Side-chain substitutions in a minibinder against ribonuclease E inhibitor RraB

A tyrosine on a helix of the ribonuclease E inhibitor RraB, from Bacillaceae, marks a small nonpolar patch within an otherwise strongly acidic site. This site is the target of an 85-residue minibinder. All structures and binding effects described here are computed predictions, not measurements.

Target sequence: MFFKKRKFPRDEDGDVLHALDKYGCDFSVEQTVEFVIDVPNEISGIQVLEVLKTEGYRCELDHDEEEEMWTVYCFNDMMLTYEGIVEIQNKLRDLVHPLDGEIDGWGVGLEE

Starting binder sequence: MKKLTKEEKREKAREIFKVNKRAAKKRWKEMSDEEREEVKKNRGKDPDGVPGKIKFKFQGRVFFFNDKSPYAHLGKEAVKEYLKQ

Predicted complex (target, then binder):
Amino acid sequence: MFFKKRKFPRDEDGDVLHALDKYGCDFSVEQTVEFVIDVPNEISGIQVLEVLKTEGYRCELDHDEEEEMWTVYCFNDMMLTYEGIVEIQNKLRDLVHPLDGEIDGWGVGLEE
Amino acid sequence: MKKLTKEEKREKAREIFKVNKRAAKKRWKEMSDEEREEVKKNRGKDPDGVPGKIKFKFQGRVFFFNDKSPYAHLGKEAVKEYLKQ
């Protein structure tokens, strides 16, 4: 038995996947991944929501009234692969950037 | 304490992400350019995490979040405080 070598590129997305692997994430099943999109105001948020829903994504618009921040959460059931995570982020970025949306990252919840 | 459904747990996770994001962004806005460069340089030196990553537990779920901003880790203490309530 040998120490496990890192399977993922050494960048922000690869680092998260590496941490999930060390935690014991089951990469053989789909996970619900939440992608986070910052928008500057309600108008941009509604436009992003509409575009993403038209593309078939499940998403929600959230408003933090205290800090006046707007966020769109986009959900995708997918196999956790480096290429898949990068591809979805690139697709989302292309869709939201013209509407002043910015991809802020992604997350997944695991059961203990 | 009431046992939450899977969807309710997911909604709570989003609230936790929001707490982190709010605190991190607020601290970042208050920083000078020099302070921001120091935060960027210290990225990856947090012994508990990978830069831009948030890890927390709530009701039997462990959440991993990759915030691509260089300052996402600045919200970690606010999340800890929120979870104590």

The tyrosine is target Y23, and target V16, A19 and L20 complete the patch. In the starting model, the binder's second strand runs beside them and pairs, backbone to backbone, with the target strand spanning D104 to L110. The binder's first helix lies across the target's sheet, presenting lysines and arginines to its carboxylates. Each step mutates the reference, meaning the best design so far, and is judged against it.

Step 1. Adding K18N/K21N to the binder is predicted to weaken binding. In the reference, both lysines project from the first helix into salt bridges, K18 with target D62 and K21 with target D38 and D104. Asparagine is shorter and uncharged, so loss of these pairings is a plausible cause. The variant cannot be placed reliably on the target, however, and the two effects cannot be separated. Both lysines stay.

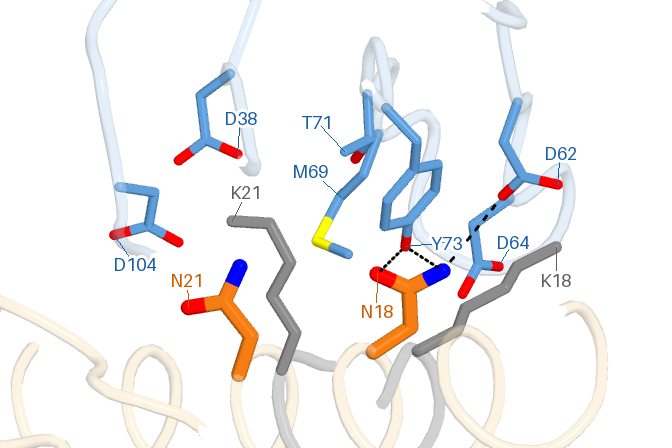
K18N/K21N near target D38, D62 and D104, with old side chains in gray, new ones in orange and target residues in blue. Dashes in these pictures mark polar contacts in a single prediction; the text counts only contacts that most of the models share.

Step 2. For D67S, the model indicates improved binding. Binder D67, on the second strand, holds its negative charge close to target D104, whereas serine forms a hydrogen bond with that residue. Replacing repulsion with a neutral donor apparently outweighs nearby losses, including the salt bridge from binder K68 to target E12. This variant becomes the reference.

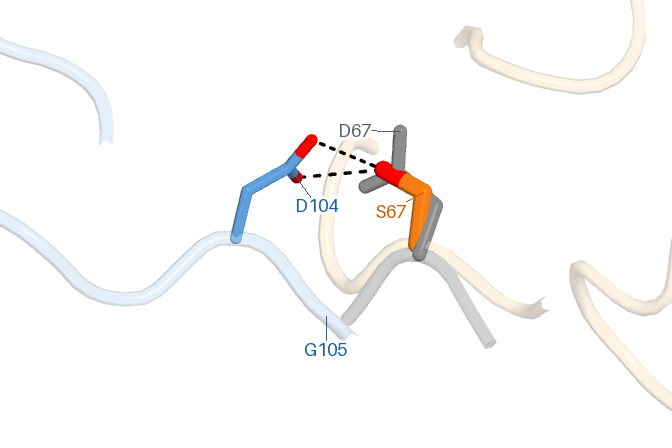
D67S beside target D104 and G105.

Step 3. Mutation K53L is computed to improve binding greatly relative to the reference. The lysine, on the binder's first strand, only grazes target A19, while leucine rests against target V16. This part of the target helix is nonpolar and probably accommodates a hydrocarbon side chain better than a charged one that needs to stay hydrated. K53L is carried forward.

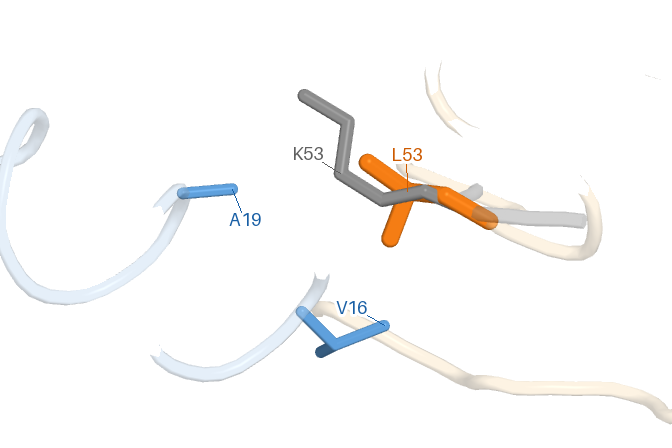
K53L with target V16 and A19.

Step 4. Introducing R10W is expected to make binding weaker. Binder R10, in the first helix, touches target F75 but lies near the like charge of target R58. Tryptophan removes that repulsion, yet leaves target F75 for target E34 and V108. The bulky ring may fit this partly charged surface poorly, although the contacts do not settle the cause. The reference is unchanged.

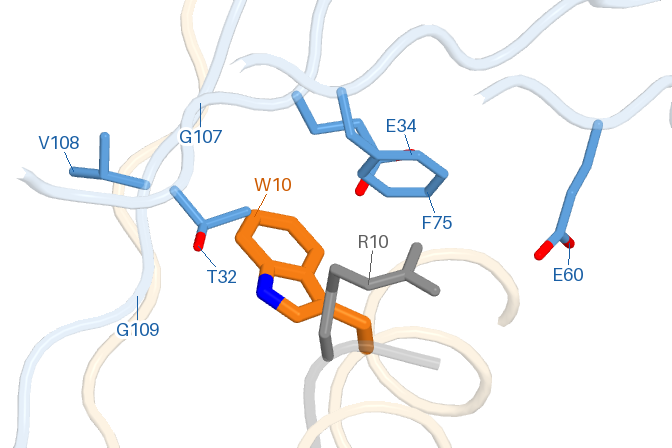
R10W among target E34, E60, F75 and V108.

Step 5. The prediction for L53F is severely impaired binding. Where leucine meets only target V16, phenylalanine spreads over target D15, V16 and A19, and binder V50 loses contact with target D15. A wider footprint is thus no guarantee of a better fit: the rigid ring may crowd the target helix and displace the adjacent binder loop. Leucine is retained.

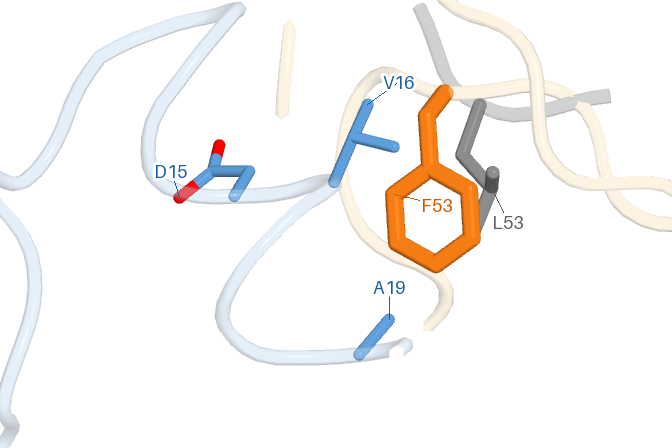
L53F against target D15, V16 and A19.

Step 6. The double mutation R14K/L53F weakens modelled binding relative to the reference. In the first helix, lysine keeps the arginine's contacts with target E60 and Y73 but loses its salt bridge to target E34. Binder F53 here touches only target V16, and backbone hydrogen bonds from binder K68 and S69 to target D104 disappear. L53F alone is more damaging, so it could account for the decline without any harm from R14K. Neither is kept.

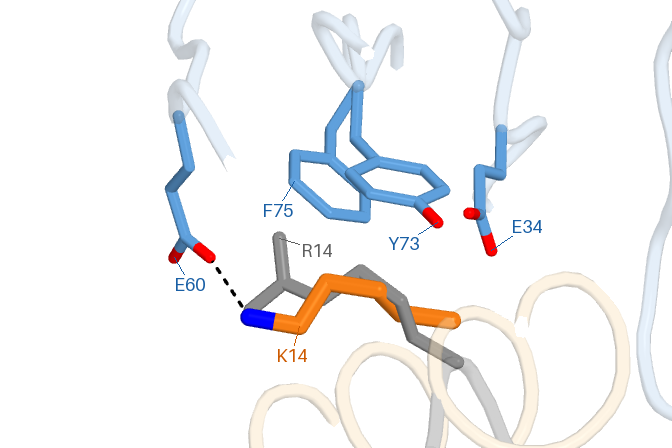
R14K with target E34, E60, Y73 and F75.

Step 7. Placing F65D in the binder is predicted to make binding much weaker. Both side chains lie over target G107 from the second strand, but the variant also loses the contact between binder L53 and target V16. Glycine leaves room on a sheet that an aromatic ring can fill. Aspartate probably covers it poorly, while bringing negative charge to an acidic surface. F65 stays.

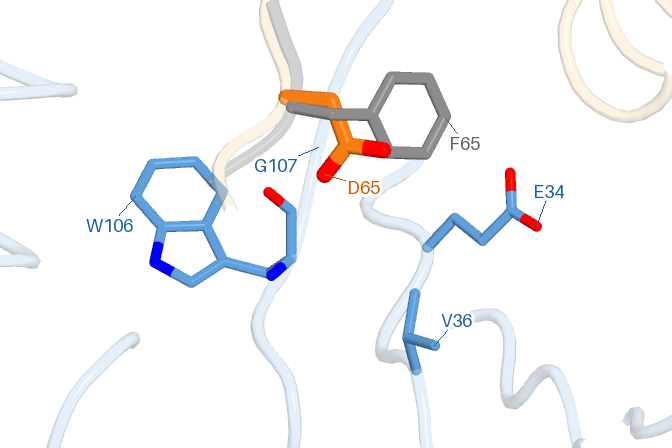
F65D near target E34, V36, W106 and G107.

Step 8. For K29R/F58V, the calculation gives improved binding. Arginine in the first helix preserves the salt bridge to target E67, though not the lysine's hydrogen bond to that residue's backbone. Binder position 58, in the first strand, has no persistent target contact with either side chain. Elsewhere, binder R10 gains salt bridges to target E34 and E60. The local contacts do not explain the gain, and neither mutation can be credited alone. Both enter the reference.

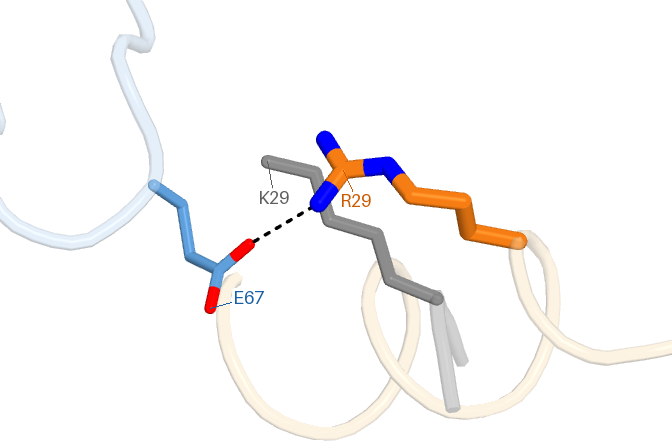
K29R beside target E67.

Step 9. With K57H/S69R, predicted binding is about the same as for the reference. Histidine in the first strand exchanges the lysine's salt bridge with target E112 for a hydrogen bond. In the loop after the second strand, serine scarcely reaches target D104, whereas arginine forms salt bridges with target E102 and D104. The changes may offset each other, or each may matter little. Neither is adopted.

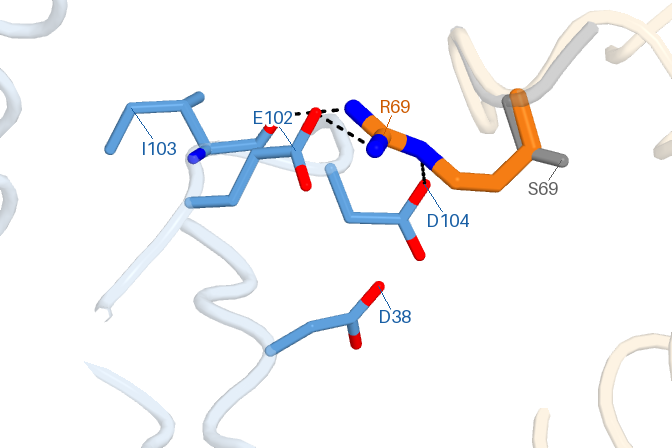
S69R with target D38, E102, I103 and D104.

Step 10. Adding F63V is expected to loosen binding. Binder F63, on the second strand, covers target G109, while valine only skims target V108 and G109. Valine generally suits strands, but it seems too short to fill the space above the glycine. Some first-helix contacts also lapse, including that of binder K21 with target M69. Phenylalanine is retained.

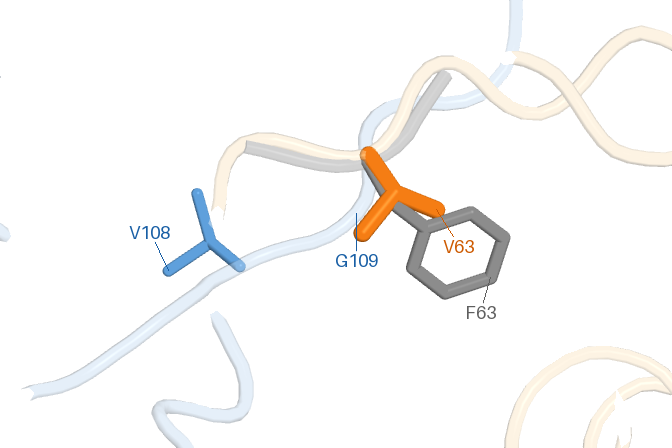
F63V over target V108 and G109.

Step 11. The model's result for K68Q is essentially unaltered binding. This loop lysine forms a salt bridge with target D13 and a hydrogen bond with target Q89, but also sits near the positive charge of target R93. Glutamine hydrogen-bonds to target D13 and preserves the backbone pairing with target D104. Lost attraction and relieved repulsion may roughly balance. The reference keeps K68.

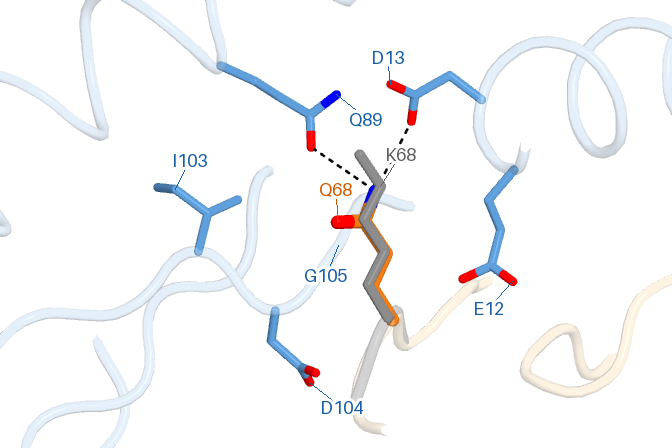
K68Q among target E12, D13, Q89 and D104.

Step 12. Mutation R10L leaves computed binding level with the reference. Leucine gives up the arginine's salt bridges to target E34 and E60, and instead leans against target E34 while still touching target F75. Those bridges may contribute little net benefit, or the leucine's fit may compensate for them. The mutation is not carried forward.

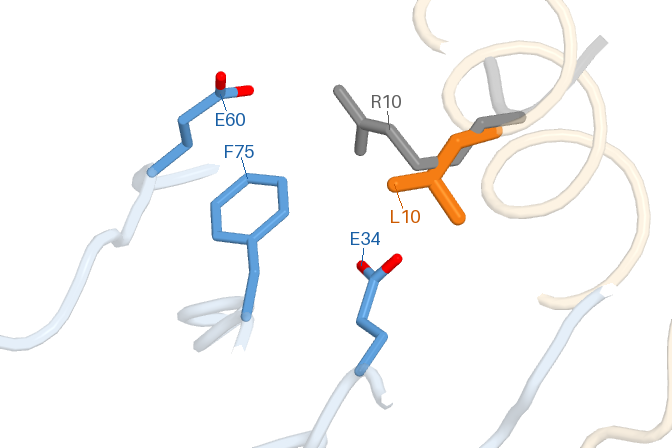
R10L with target E34, E60 and F75.

Step 13. Introducing K25R is predicted to make little difference to binding. Either side chain extends from the first helix to lie against target M69, and neither forms a salt bridge. The contact probably relies on the aliphatic stem that lysine and arginine share, leaving the larger charged tip nothing to add. K25 stays.

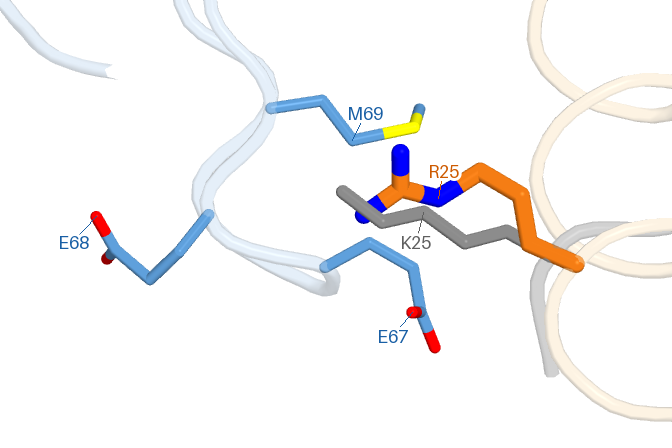
K25R near target E67, E68 and M69.

Step 14. For K21A, the model indicates impaired binding. Alanine removes the salt bridges to target D38 and D104 and keeps only a marginal contact with target M69. With no contact changes elsewhere, the result suggests that a long, positive side chain is valuable between these aspartates. It is also consistent with step 1, although the role of binder K18 remains unresolved. K21 is retained.

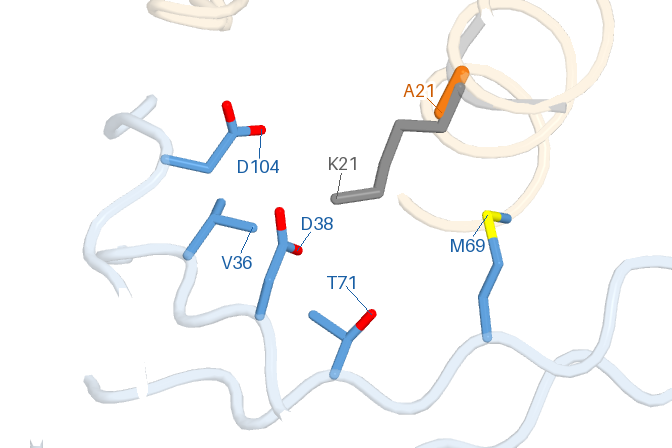
K21A with target D38, M69 and D104.

Step 15. Mutation V50L yields modelled binding similar to that of the reference. Both side chains touch target D15 from the loop before the first strand. The longer leucine finds no new partner, and binder L53 loses its contact with target V16, so extra bulk here appears to offer no net advantage. Valine stays.

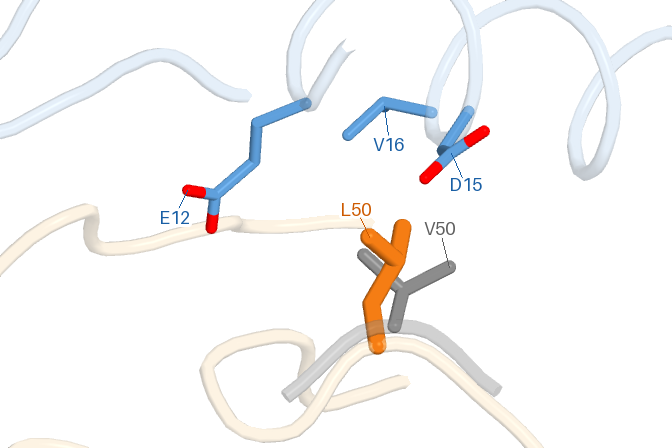
V50L beside target E12, D15 and V16.

Step 16. Adding F65A to the binder is expected to weaken binding. The ring lies against target E34 and G107 in the reference, whereas alanine makes only glancing contact with target V16, W106 and G107. Binder F17 also parts from target V36. Since alanine adds no charge, loss of the ring itself appears costly, and the steeper decline in step 7 may reflect an additional charge penalty. F65 is kept.

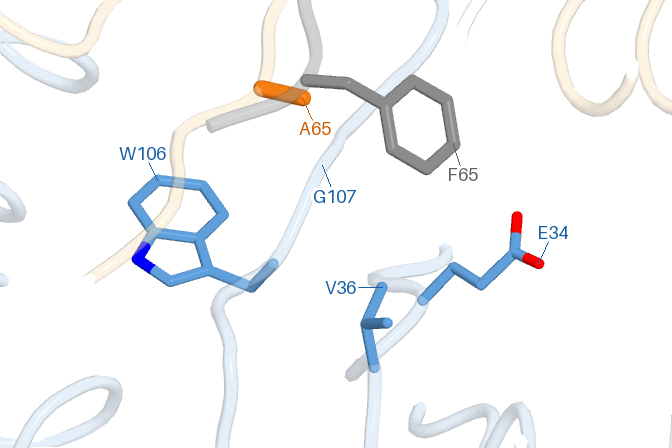
F65A near target E34, V36, W106 and G107.

Step 17. The prediction for F64D is greatly impaired binding. From the second strand, binder F64 nestles among target A19, L20, Y23 and L110. Aspartate preserves the backbone hydrogen bonding to target V108 but, of that nonpolar group, reaches only L20. Strand pairing apparently cannot make up for lost hydrophobic contact and a carboxylate in nonpolar surroundings. The reference stands.

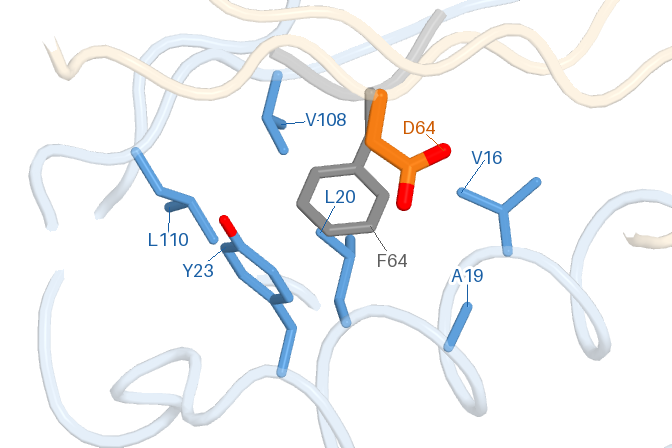
F64D among target A19, L20, Y23, V108 and L110.

Step 18. With R14Y, computed binding is roughly unchanged relative to the reference. Arginine forms salt bridges with target E34 and E60 and lies against target Y73. Tyrosine maintains contact with that ring and hydrogen-bonds to target E34. A large neutral side chain with a polar tip therefore seems able to stand in for the charged one. R14 remains in place.

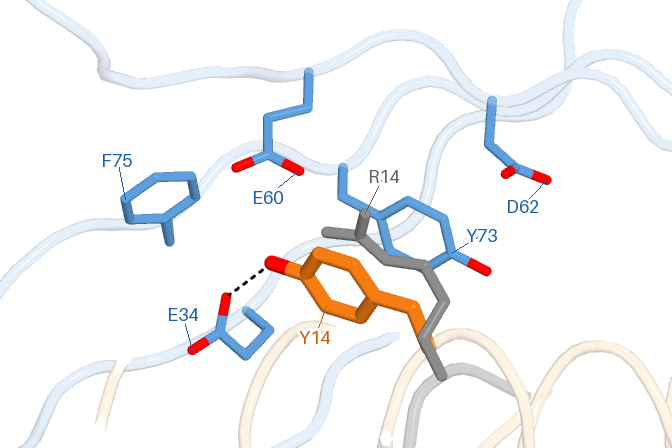
R14Y with target E34, E60, Y73 and F75.

Step 19. Introducing R10E is predicted to tighten binding. Glutamate loses the arginine's salt bridges to target E34 and E60 and its contact with target F75, and places a like charge near target E34, so its own contacts do not explain the gain. The benefit may be indirect: binder R14 now settles against target E34 and F75, binder R61 lies along target E111, and binder E7 is no longer close to target E60. R10E joins the reference.

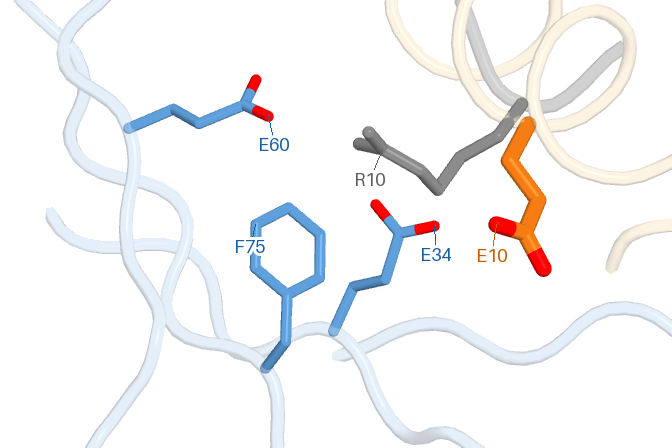
R10E near target E34, E60 and F75.

The best design of the series carries R10E/K29R/K53L/F58V/D67S. It is predicted to bind far better than the starting design, and its interface is modelled with confidence.

Final binder sequence: MKKLTKEEKEEKAREIFKVNKRAAKKRWREMSDEEREEVKKNRGKDPDGVPGLIKFKVQGRVFFFNSKSPYAHLGKEAVKEYLKQ

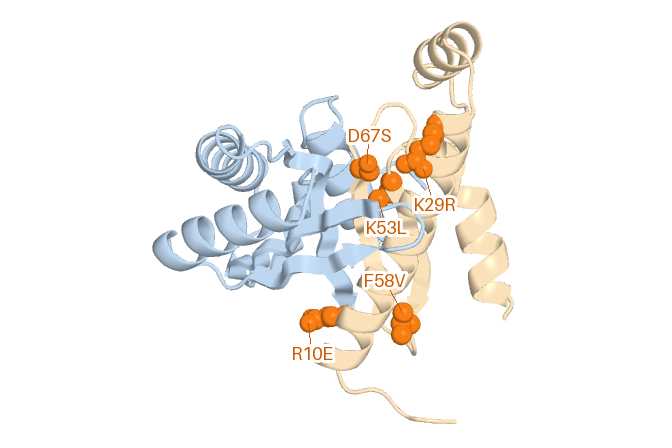
The final complex, with the target in pale blue, the binder in pale orange and side chains that differ from the start as orange spheres.

For this target, the predictions favor a binder strand that pairs with the edge of the target's sheet and carries large nonpolar side chains on both faces. Binder F64 occupies the patch at target A19, L20 and Y23, while binder F63 and F65 cover target G109 and G107. Every smaller residue tried at these positions lowers predicted binding, and aspartate at 64 or 65 does so most sharply. Facing target V16, binder position 53 favors a medium-sized aliphatic residue, with leucine far ahead of both lysine and phenylalanine.

Around this core, the predictions favor charge only where it is well placed. Binder position 21 does best with a lysine reaching target D38 and D104, and position 67 with a small neutral hydrogen-bond donor in place of an acid. Positive charge is dispensable at binder position 10, where glutamate ranks highest, leucine matches arginine and tryptophan is disfavored. Binder positions 14, 25, 50 and 68 tolerate replacements that preserve their main contacts, while R29 and V58 are supported only as a pair. The changes to avoid, on these predictions, are trimming the aromatic residues of the second strand, putting carboxylates in their place or at position 67, oversizing position 53 and removing the lysine at position 21.